Student: The target is a DUF1795 domain-containing protein from Pseudomonadota, possibly just one domain of it: MRKLLASLLSVFSIGAYAATEIKAPVFSLKLNGDWVAEKSDPDQFSYYSKAIDVGLTTSFVRMNAKPSDTERIANKLKEFRLAGENRAASEFNLRMTIADPIVVPFSKGHQVAYFGHDDHGRQFRYVGLVFPDKTINVYAESKTRSQGELEKIFNDLLKGLSFQ

The starting binder is a nanobody, numbered sequentially along its chain: DVQLVESGGGVVQPGGSLRLSCVASGYTISIYIMGWYRQAPGKEREKVAHISPLGFTEYADSAKGRFTISRDESKNTVYLQMNSLRPEDTAAYYCRARLDGRPLEYWGQGTLVTVSS

Co-folded model of the target and the binder:
Amino acid sequence: MRKLLASLLSVFSIGAYAATEIKAPVFSLKLNGDWVAEKSDPDQFSYYSKAIDVGLTTSFVRMNAKPSDTERIANKLKEFRLAGENRAASEFNLRMTIADPIVVPFSKGHQVAYFGHDDHGRQFRYVGLVFPDKTINVYAESKTRSQGELEKIFNDLLKGLSFQ
Amino acid sequence: DVQLVESGGGVVQPGGSLRLSCVASGYTISIYIMGWYRQAPGKEREKVAHISPLGFTEYADSAKGRFTISRDESKNTVYLQMNSLRPEDTAAYYCRARLDGRPLEYWGQGTLVTVSS
Repeated sequence: MRKLLASLLSVFSIGAYAATEIKAPVFSLKLNGDWVAEKSDPDQFSYYSKAIDVGLTTSFVRMNAKPSDTERIANKLKEFRLAGENRAASEFNLRMTIADPIVVPFSKGHQVAYFGHDDHGRQFRYVGLVFPDKTINVYAESKTRSQGELEKIFNDLLKGLSFQ
Repeated sequence: DVQLVESGGGVVQPGGSLRLSCVASGYTISIYIMGWYRQAPGKEREKVAHISPLGFTEYADSAKGRFTISRDESKNTVYLQMNSLRPEDTAAYYCRARLDGRPLEYWGQGTLVTVSS
């Protein structure tokens, strides 16, 4: 997981002053710090910060739903996310604990939120934002940050998020 | 572990049609964003279409109006119906399954589509 990032360490220490910006068709996300892209994809963006040992994955799906559908879609997204976490756990032979997944409204739709950890010391935190015209996923993970540390980092990361 | 096997490629004249299939095994396709990608010789791989777990579709501009992605969960299969084929559609076509918002993905080995007169 970190092998690619070891080869980039010295370059990104120097670049810590420049903001990295994820620019997607339906959102942007400003990242402060030593964030390095791990993967290029038109719909999914993966970044890693060695300084704080956090992996960040964002993605989006376009859709054309009604504002009245966002709660139903968020509940379906929750189901899909939980099945996906279980699938990933099976793929990597992990035991995972996911704490209290919720669906709550926000000003522009509904969001799915949860956090958890696995039996290999990895913590994770997720939010899925469901708008009538799109979903945006933000997922952070770390093998060295505590749940509280990751929660604080995650909330700070979300402050850089803008929508189209 | 998910395995993806494409089929349905072949040689067709311009204006013809082909239906590609991608049969998945090892796990249900229901949780993945399923997509078709293509790569012509000497070019980078590009997305053609995808279908989300919720059934929402998206197409590359080059495919809109001519290609249709669909899925059949009971057969664990994703399809690409390709109509009005053009020589520039000639490529190897790949099926992709990715878990949205996670770095977990699978690729098929591809099926060759050749459009020539």

Tutor: All structures and effects on binding here are computed estimates, untested by experiment.

Student: What does D100G do in the binder's CDR3?

Tutor: It ranks far worse than the starting design, our reference. D100 hydrogen-bonds to the target's strand residues S59 and N137, with a backbone bond to R81. With glycine, the binder has no reliably predicted placement, which suggests that this side chain anchors the loop.

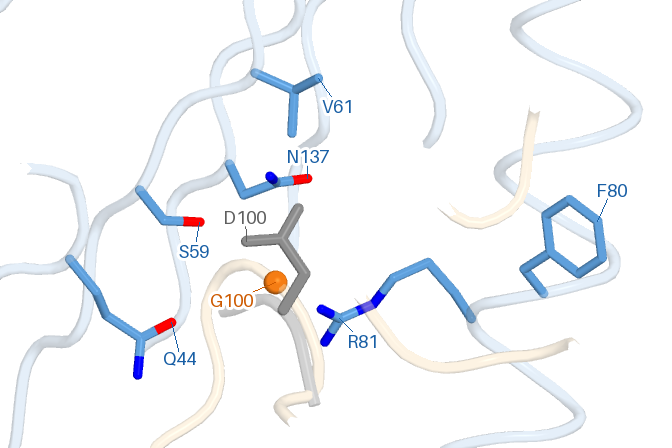
D100G is shown near target S59, R81 and N137, with the old side chain in gray, the new in orange and target residues in blue. Only one of the repeated predictions is pictured each time, with dashes for its possible hydrogen bonds; some don't hold up in repeat predictions, and the text doesn't count them.

Student: And L99S, next door?

Tutor: The modelled interaction gets much weaker. L99 rests against G84 on the target's helix, whereas serine only grazes target Q44. Hydrogen bonds from binder H50 to target D43 and binder Y106 to target R87 also disappear. Glycine leaves an exposed patch of helix, which leucine probably covers better than a small polar residue.

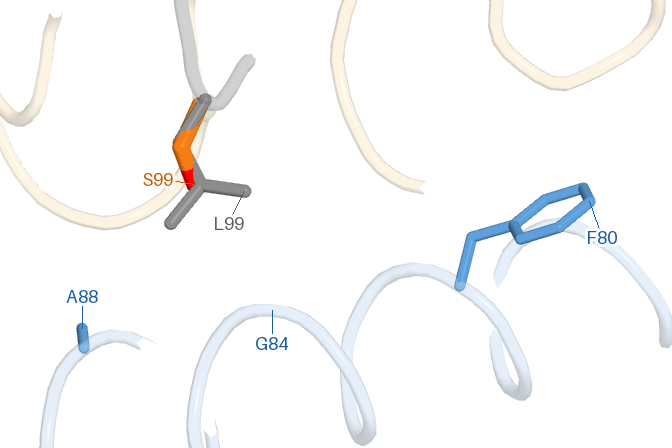
L99S is shown with target F80, G84 and A88.

Student: What about reversing a CDR3 charge with E105R?

Tutor: That mutant is inferior by the score. E105 forms a salt bridge with K39 in a target loop, though it also sits near the acidic D41. Arginine bridges to D41 instead. Binder R96 already pairs with D41, so K39 may be the more useful partner.

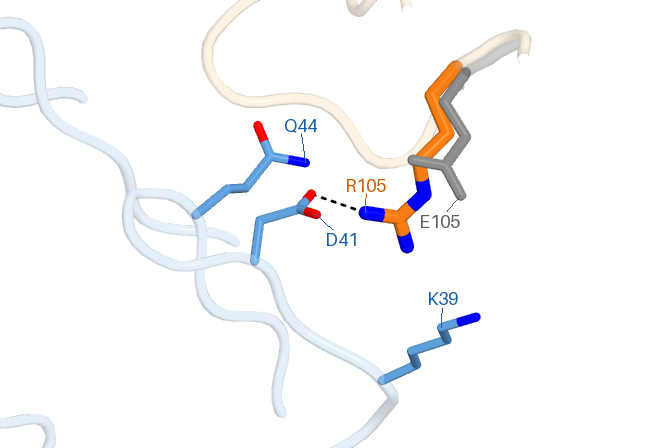
E105R is shown with target K39, D41 and Q44.

Student: How does D100E compare?

Tutor: It ranks about the same, so the reference keeps aspartate. Glutamate preserves the bonds to target N137 and R81, trades the hydrogen bond to S59 for one to T135, and touches V61. Either acid seems able to engage these polar strand residues.

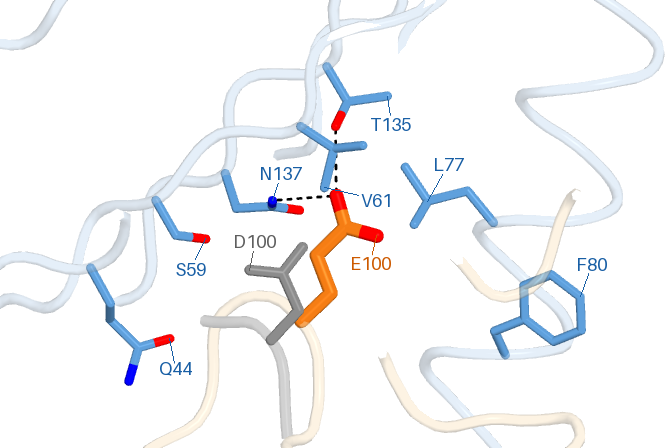
D100E is shown with target S59, V61, T135 and N137.

Student: What happens with Y27H in CDR1?

Tutor: The modelled interaction is essentially unchanged, and tyrosine stays. Both rings lie against R87 on the target's helix, so histidine appears to offer a comparable flat surface for the arginine.

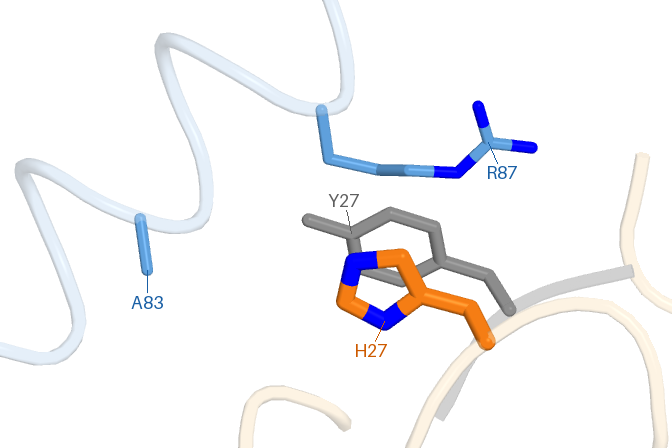
Y27H is shown with target A83 and R87.

Student: And Y27L + I33L, both in CDR1?

Tutor: The pair ranks worse. L27 hardly reaches target R87, where tyrosine made close contact, and position 33 stays marginal near target V61. R87 gains a backbone hydrogen bond from binder G26 but loses its bond to binder Y106. Removing the ring may matter, but the two substitutions cannot be separated.

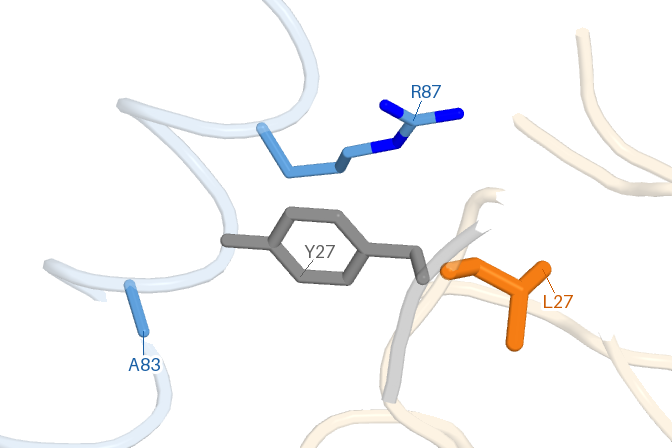
Y27L is shown with target A83 and R87.

Student: What does R102D do in CDR3?

Tutor: The modelled interaction gets weaker. R102 forms a salt bridge with target E85 and both touches and hydrogen-bonds to target Y139. Aspartate keeps only the backbone bond to target Q44 and puts a negative charge near E85. That repulsion and the lost contacts probably outweigh the relief of no longer placing a positive charge near target R122.

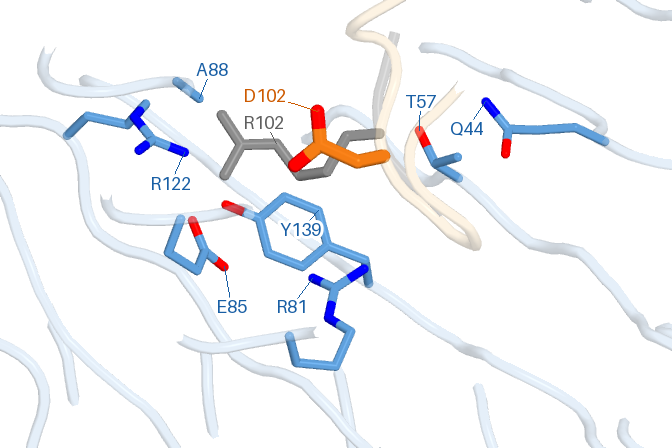
R102D is shown with target Q44, E85, R122 and Y139.

Student: How does R98V fare in the same loop?

Tutor: It ranks worse. R98 makes a salt bridge with target D43 and a hydrogen bond with target Q44. Valine, short and nonpolar, can make neither and merely brushes Q44. Binder H50 also loses its hydrogen bond to D43, so this acidic loop is left with fewer polar partners.

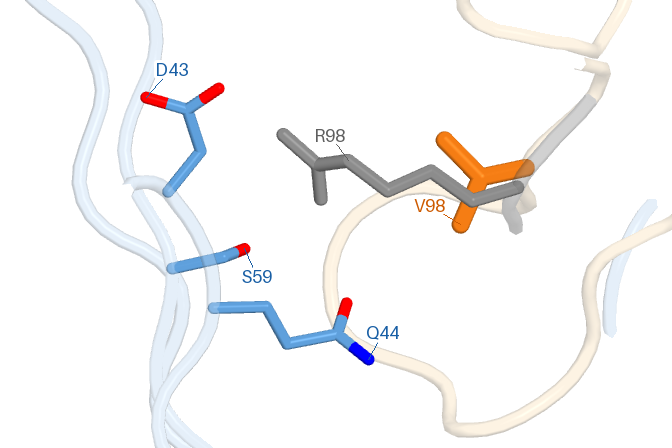
R98V is shown with target D43, Q44 and S59.

Student: What about L54M + R102K, in CDR2 and CDR3?

Tutor: This mutant is superior by the score and becomes the reference. L54 touches target K76, while the longer, flexible methionine also reaches I73, L77 and F80 along the helix. K102 keeps the salt bridge to target E85 and the hydrogen bond to Y139, with its charge now near target R81 instead of R122. Broader hydrophobic contact is a plausible explanation, but neither substitution appears alone.

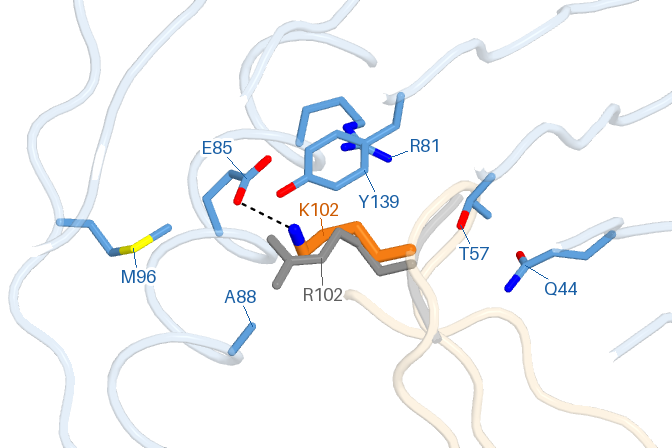
R102K is shown with target Q44, R81, E85 and Y139.

Student: What comes of I31V + G101D, in CDR1 and CDR3?

Tutor: It is inferior to the new reference by the score. I31 lies against target A83 and R87, but the smaller valine only skims A83. D101 gains a salt bridge to target R81 and contact with T57 and Y139, while the backbone bonds from binder 101 to target S59 and binder D100 to R81 vanish. Either substitution could be responsible, and a new salt bridge does not guarantee a better rank.

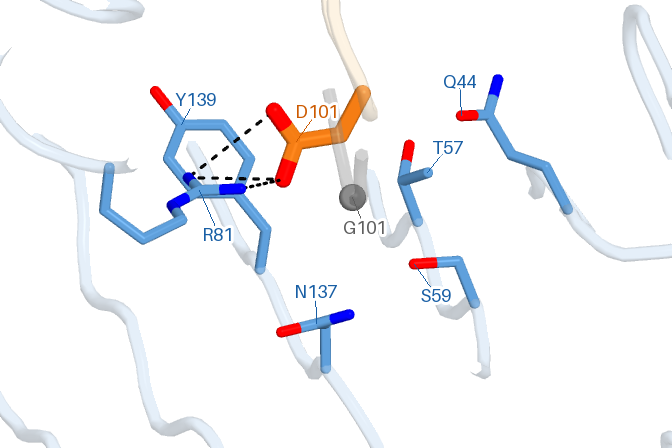
G101D is shown with target T57, S59, R81 and Y139.

Student: And Y27F + I31N in CDR1?

Tutor: The modelled interaction becomes much weaker. F27 makes only slight contact with target R87, and polar N31 gives up isoleucine's fit against A83 and R87. Binder Y32 also loses its hydrogen bond to R87. CDR1 seems to loosen its hold on the helix, though the cost cannot be assigned to one substitution.

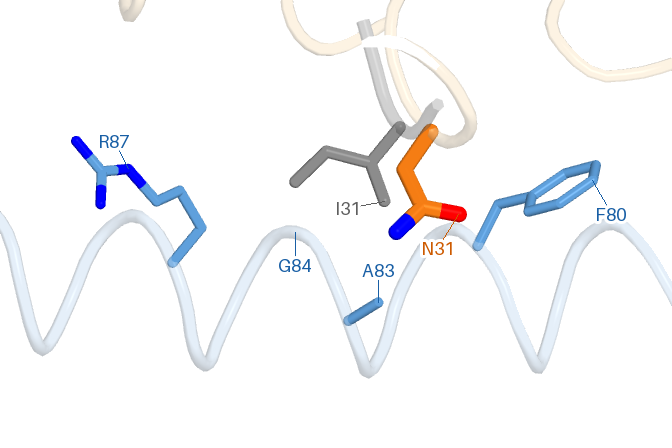
I31N is shown with target F80, A83 and R87.

Student: What does P53F do in CDR2?

Tutor: It ranks better and is carried forward as the reference. Proline touches target F80. Phenylalanine keeps that contact and extends to I73, K76 and L77 on the helix and V61 and T135 on the strands, taking over L77 and F80 from binder M54. The ring probably fills a largely hydrophobic space between helix and sheet.

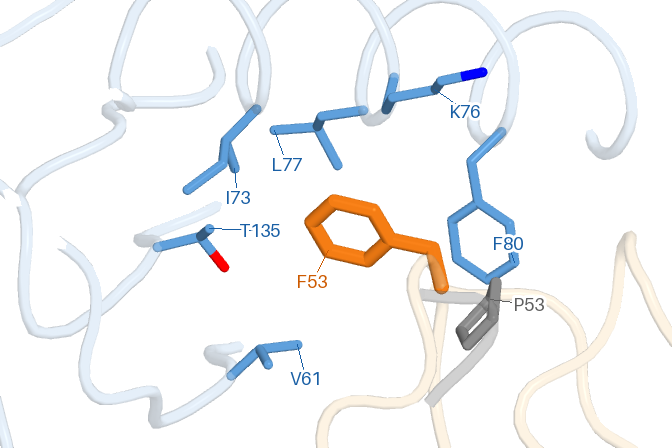
P53F is shown with target V61, I73, K76, L77, F80 and T135.

Student: How about the binder substitutions T57D + Y106I, in CDR2 and CDR3?

Tutor: Together they rank far worse. Y106 hydrogen-bonds to target R87 and E91, while binder T57 only brushes target R62. Neither replacement keeps a consistent contact, and binder F53 loses touch with target V61. The missing hydrogen bonds may contribute, but the pair leaves the cause open.

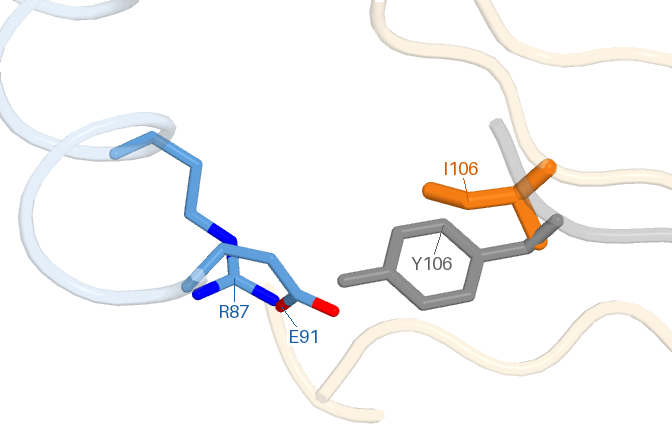
Y106I is shown with target R87 and E91.

Student: What happens with G101V in CDR3?

Tutor: The modelled interaction gets stronger, making this mutant the reference. Valine retains glycine's backbone hydrogen bond to target Q44 and adds contact with target T57, R81 and Y139. It appears to fill room that glycine leaves empty. Aspartate reached the same residues, so an uncharged side chain may suit this spot better, although that mutant also carried I31V.

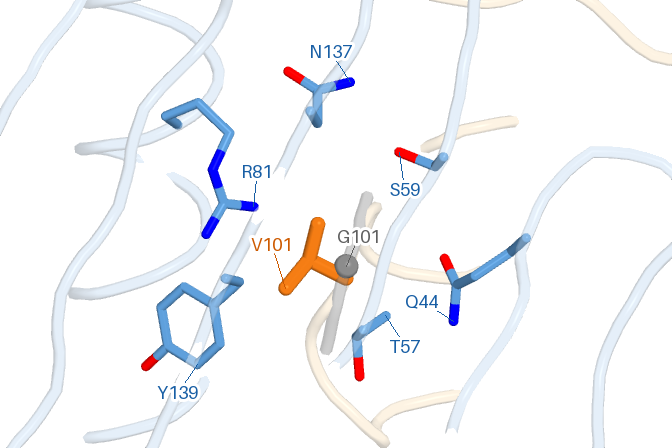
G101V is shown with target Q44, T57, R81 and Y139.

Student: And Y106E?

Tutor: It is level by the score, so tyrosine remains. Glutamate loses the hydrogen bonds to target R87 and E91 and finds no lasting partner. However, R87 gains a salt bridge with binder D1 and contact with binder Y32, which may compensate. Losing those bonds therefore seems insufficient to explain the large drop with T57D + Y106I.

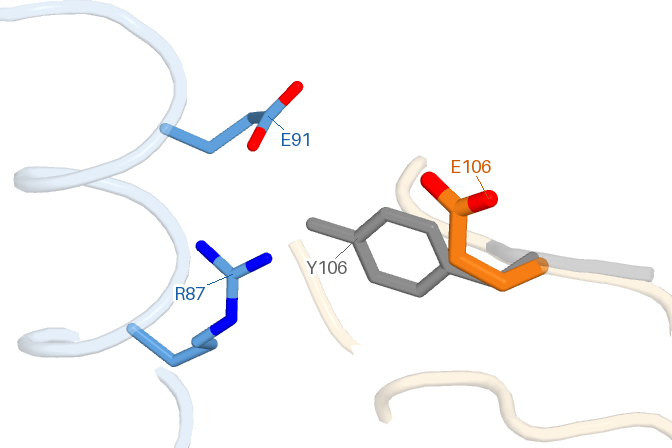
Y106E is shown with target R87 and E91.

Student: What about E58D + D100E, in CDR2 and CDR3?

Tutor: This mutant ranks worse. D58 keeps the salt bridge to target R62 but loses glutamate's snug contact with it, and lies near the like-charged target D43. E100 retains the bonds to target S59, N137 and R81, while binder V101 loses contact with R81. D100E alone was neutral, which points toward E58D, but that comparison used an earlier reference, and glutamate might fit differently beside V101.

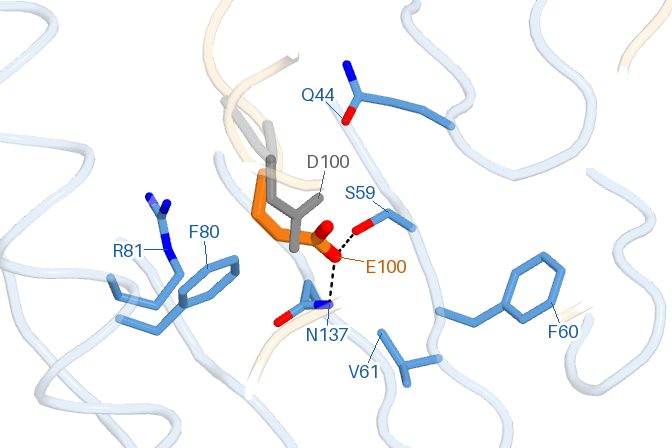
D100E is shown with target S59, F80, R81 and N137.

Student: How does L99R do in CDR3?

Tutor: It is far inferior by the score. In this reference, L99 nestles against target G84, R87 and A88. Arginine keeps only G84 and brings positive charge near target R81. Binder D100 also loses its side-chain bond to target S59 and its backbone bond to R81. Taken with L99S, this suggests the site prefers a hydrophobic side chain.

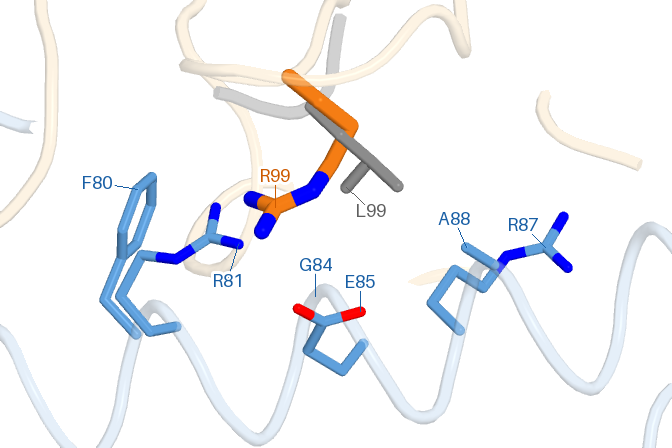
L99R is shown with target R81, G84, R87 and A88.

Student: Which design is best overall?

Tutor: The one carrying P53F + L54M + G101V + R102K, which ranks far better than the start and has a confidently predicted interface: DVQLVESGGGVVQPGGSLRLSCVASGYTISIYIMGWYRQAPGKEREKVAHISFMGFTEYADSAKGRFTISRDESKNTVYLQMNSLRPEDTAAYYCRARLDVKPLEYWGQGTLVTVSS

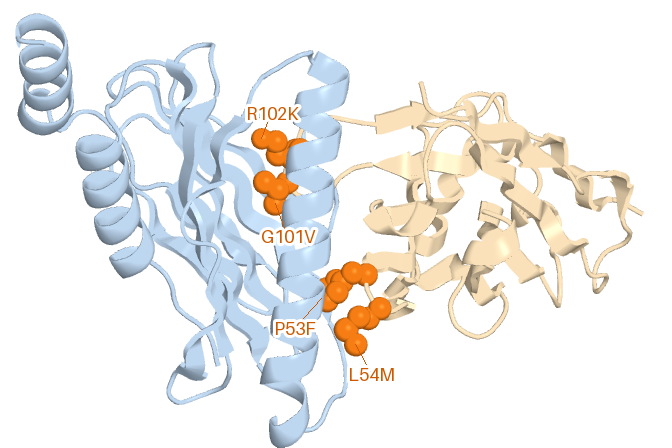
The whole final complex shows the target in pale blue, the binder in pale orange and the side chains that differ from the start as orange spheres.

Student: So what does this target want from a binder?

Tutor: The predictions favor a CDR3 that bridges the target's helix and sheet. That means leucine at binder 99 against target G84 and A88, an acid at 100 for target N137 and its neighbors, and valine at 101 against target T57, R81 and Y139. Around these, they favor complementary charges: binder R98 for target D43, lysine or arginine at 102 for target E85, binder E105 for target K39 and, less certainly, binder E58 for target R62.

In CDR2, they favor a large aromatic at 53 near target L77 and F80, possibly helped by methionine at 54. In CDR1, tyrosine or histidine at 27 suits target R87, and isoleucine at 31 is probably worth keeping. Binder 106 tolerates glutamate as well as tyrosine.

They disfavor glycine at binder 100, serine or arginine at 99, a short nonpolar residue at 98, and charge reversals at 102 or 105.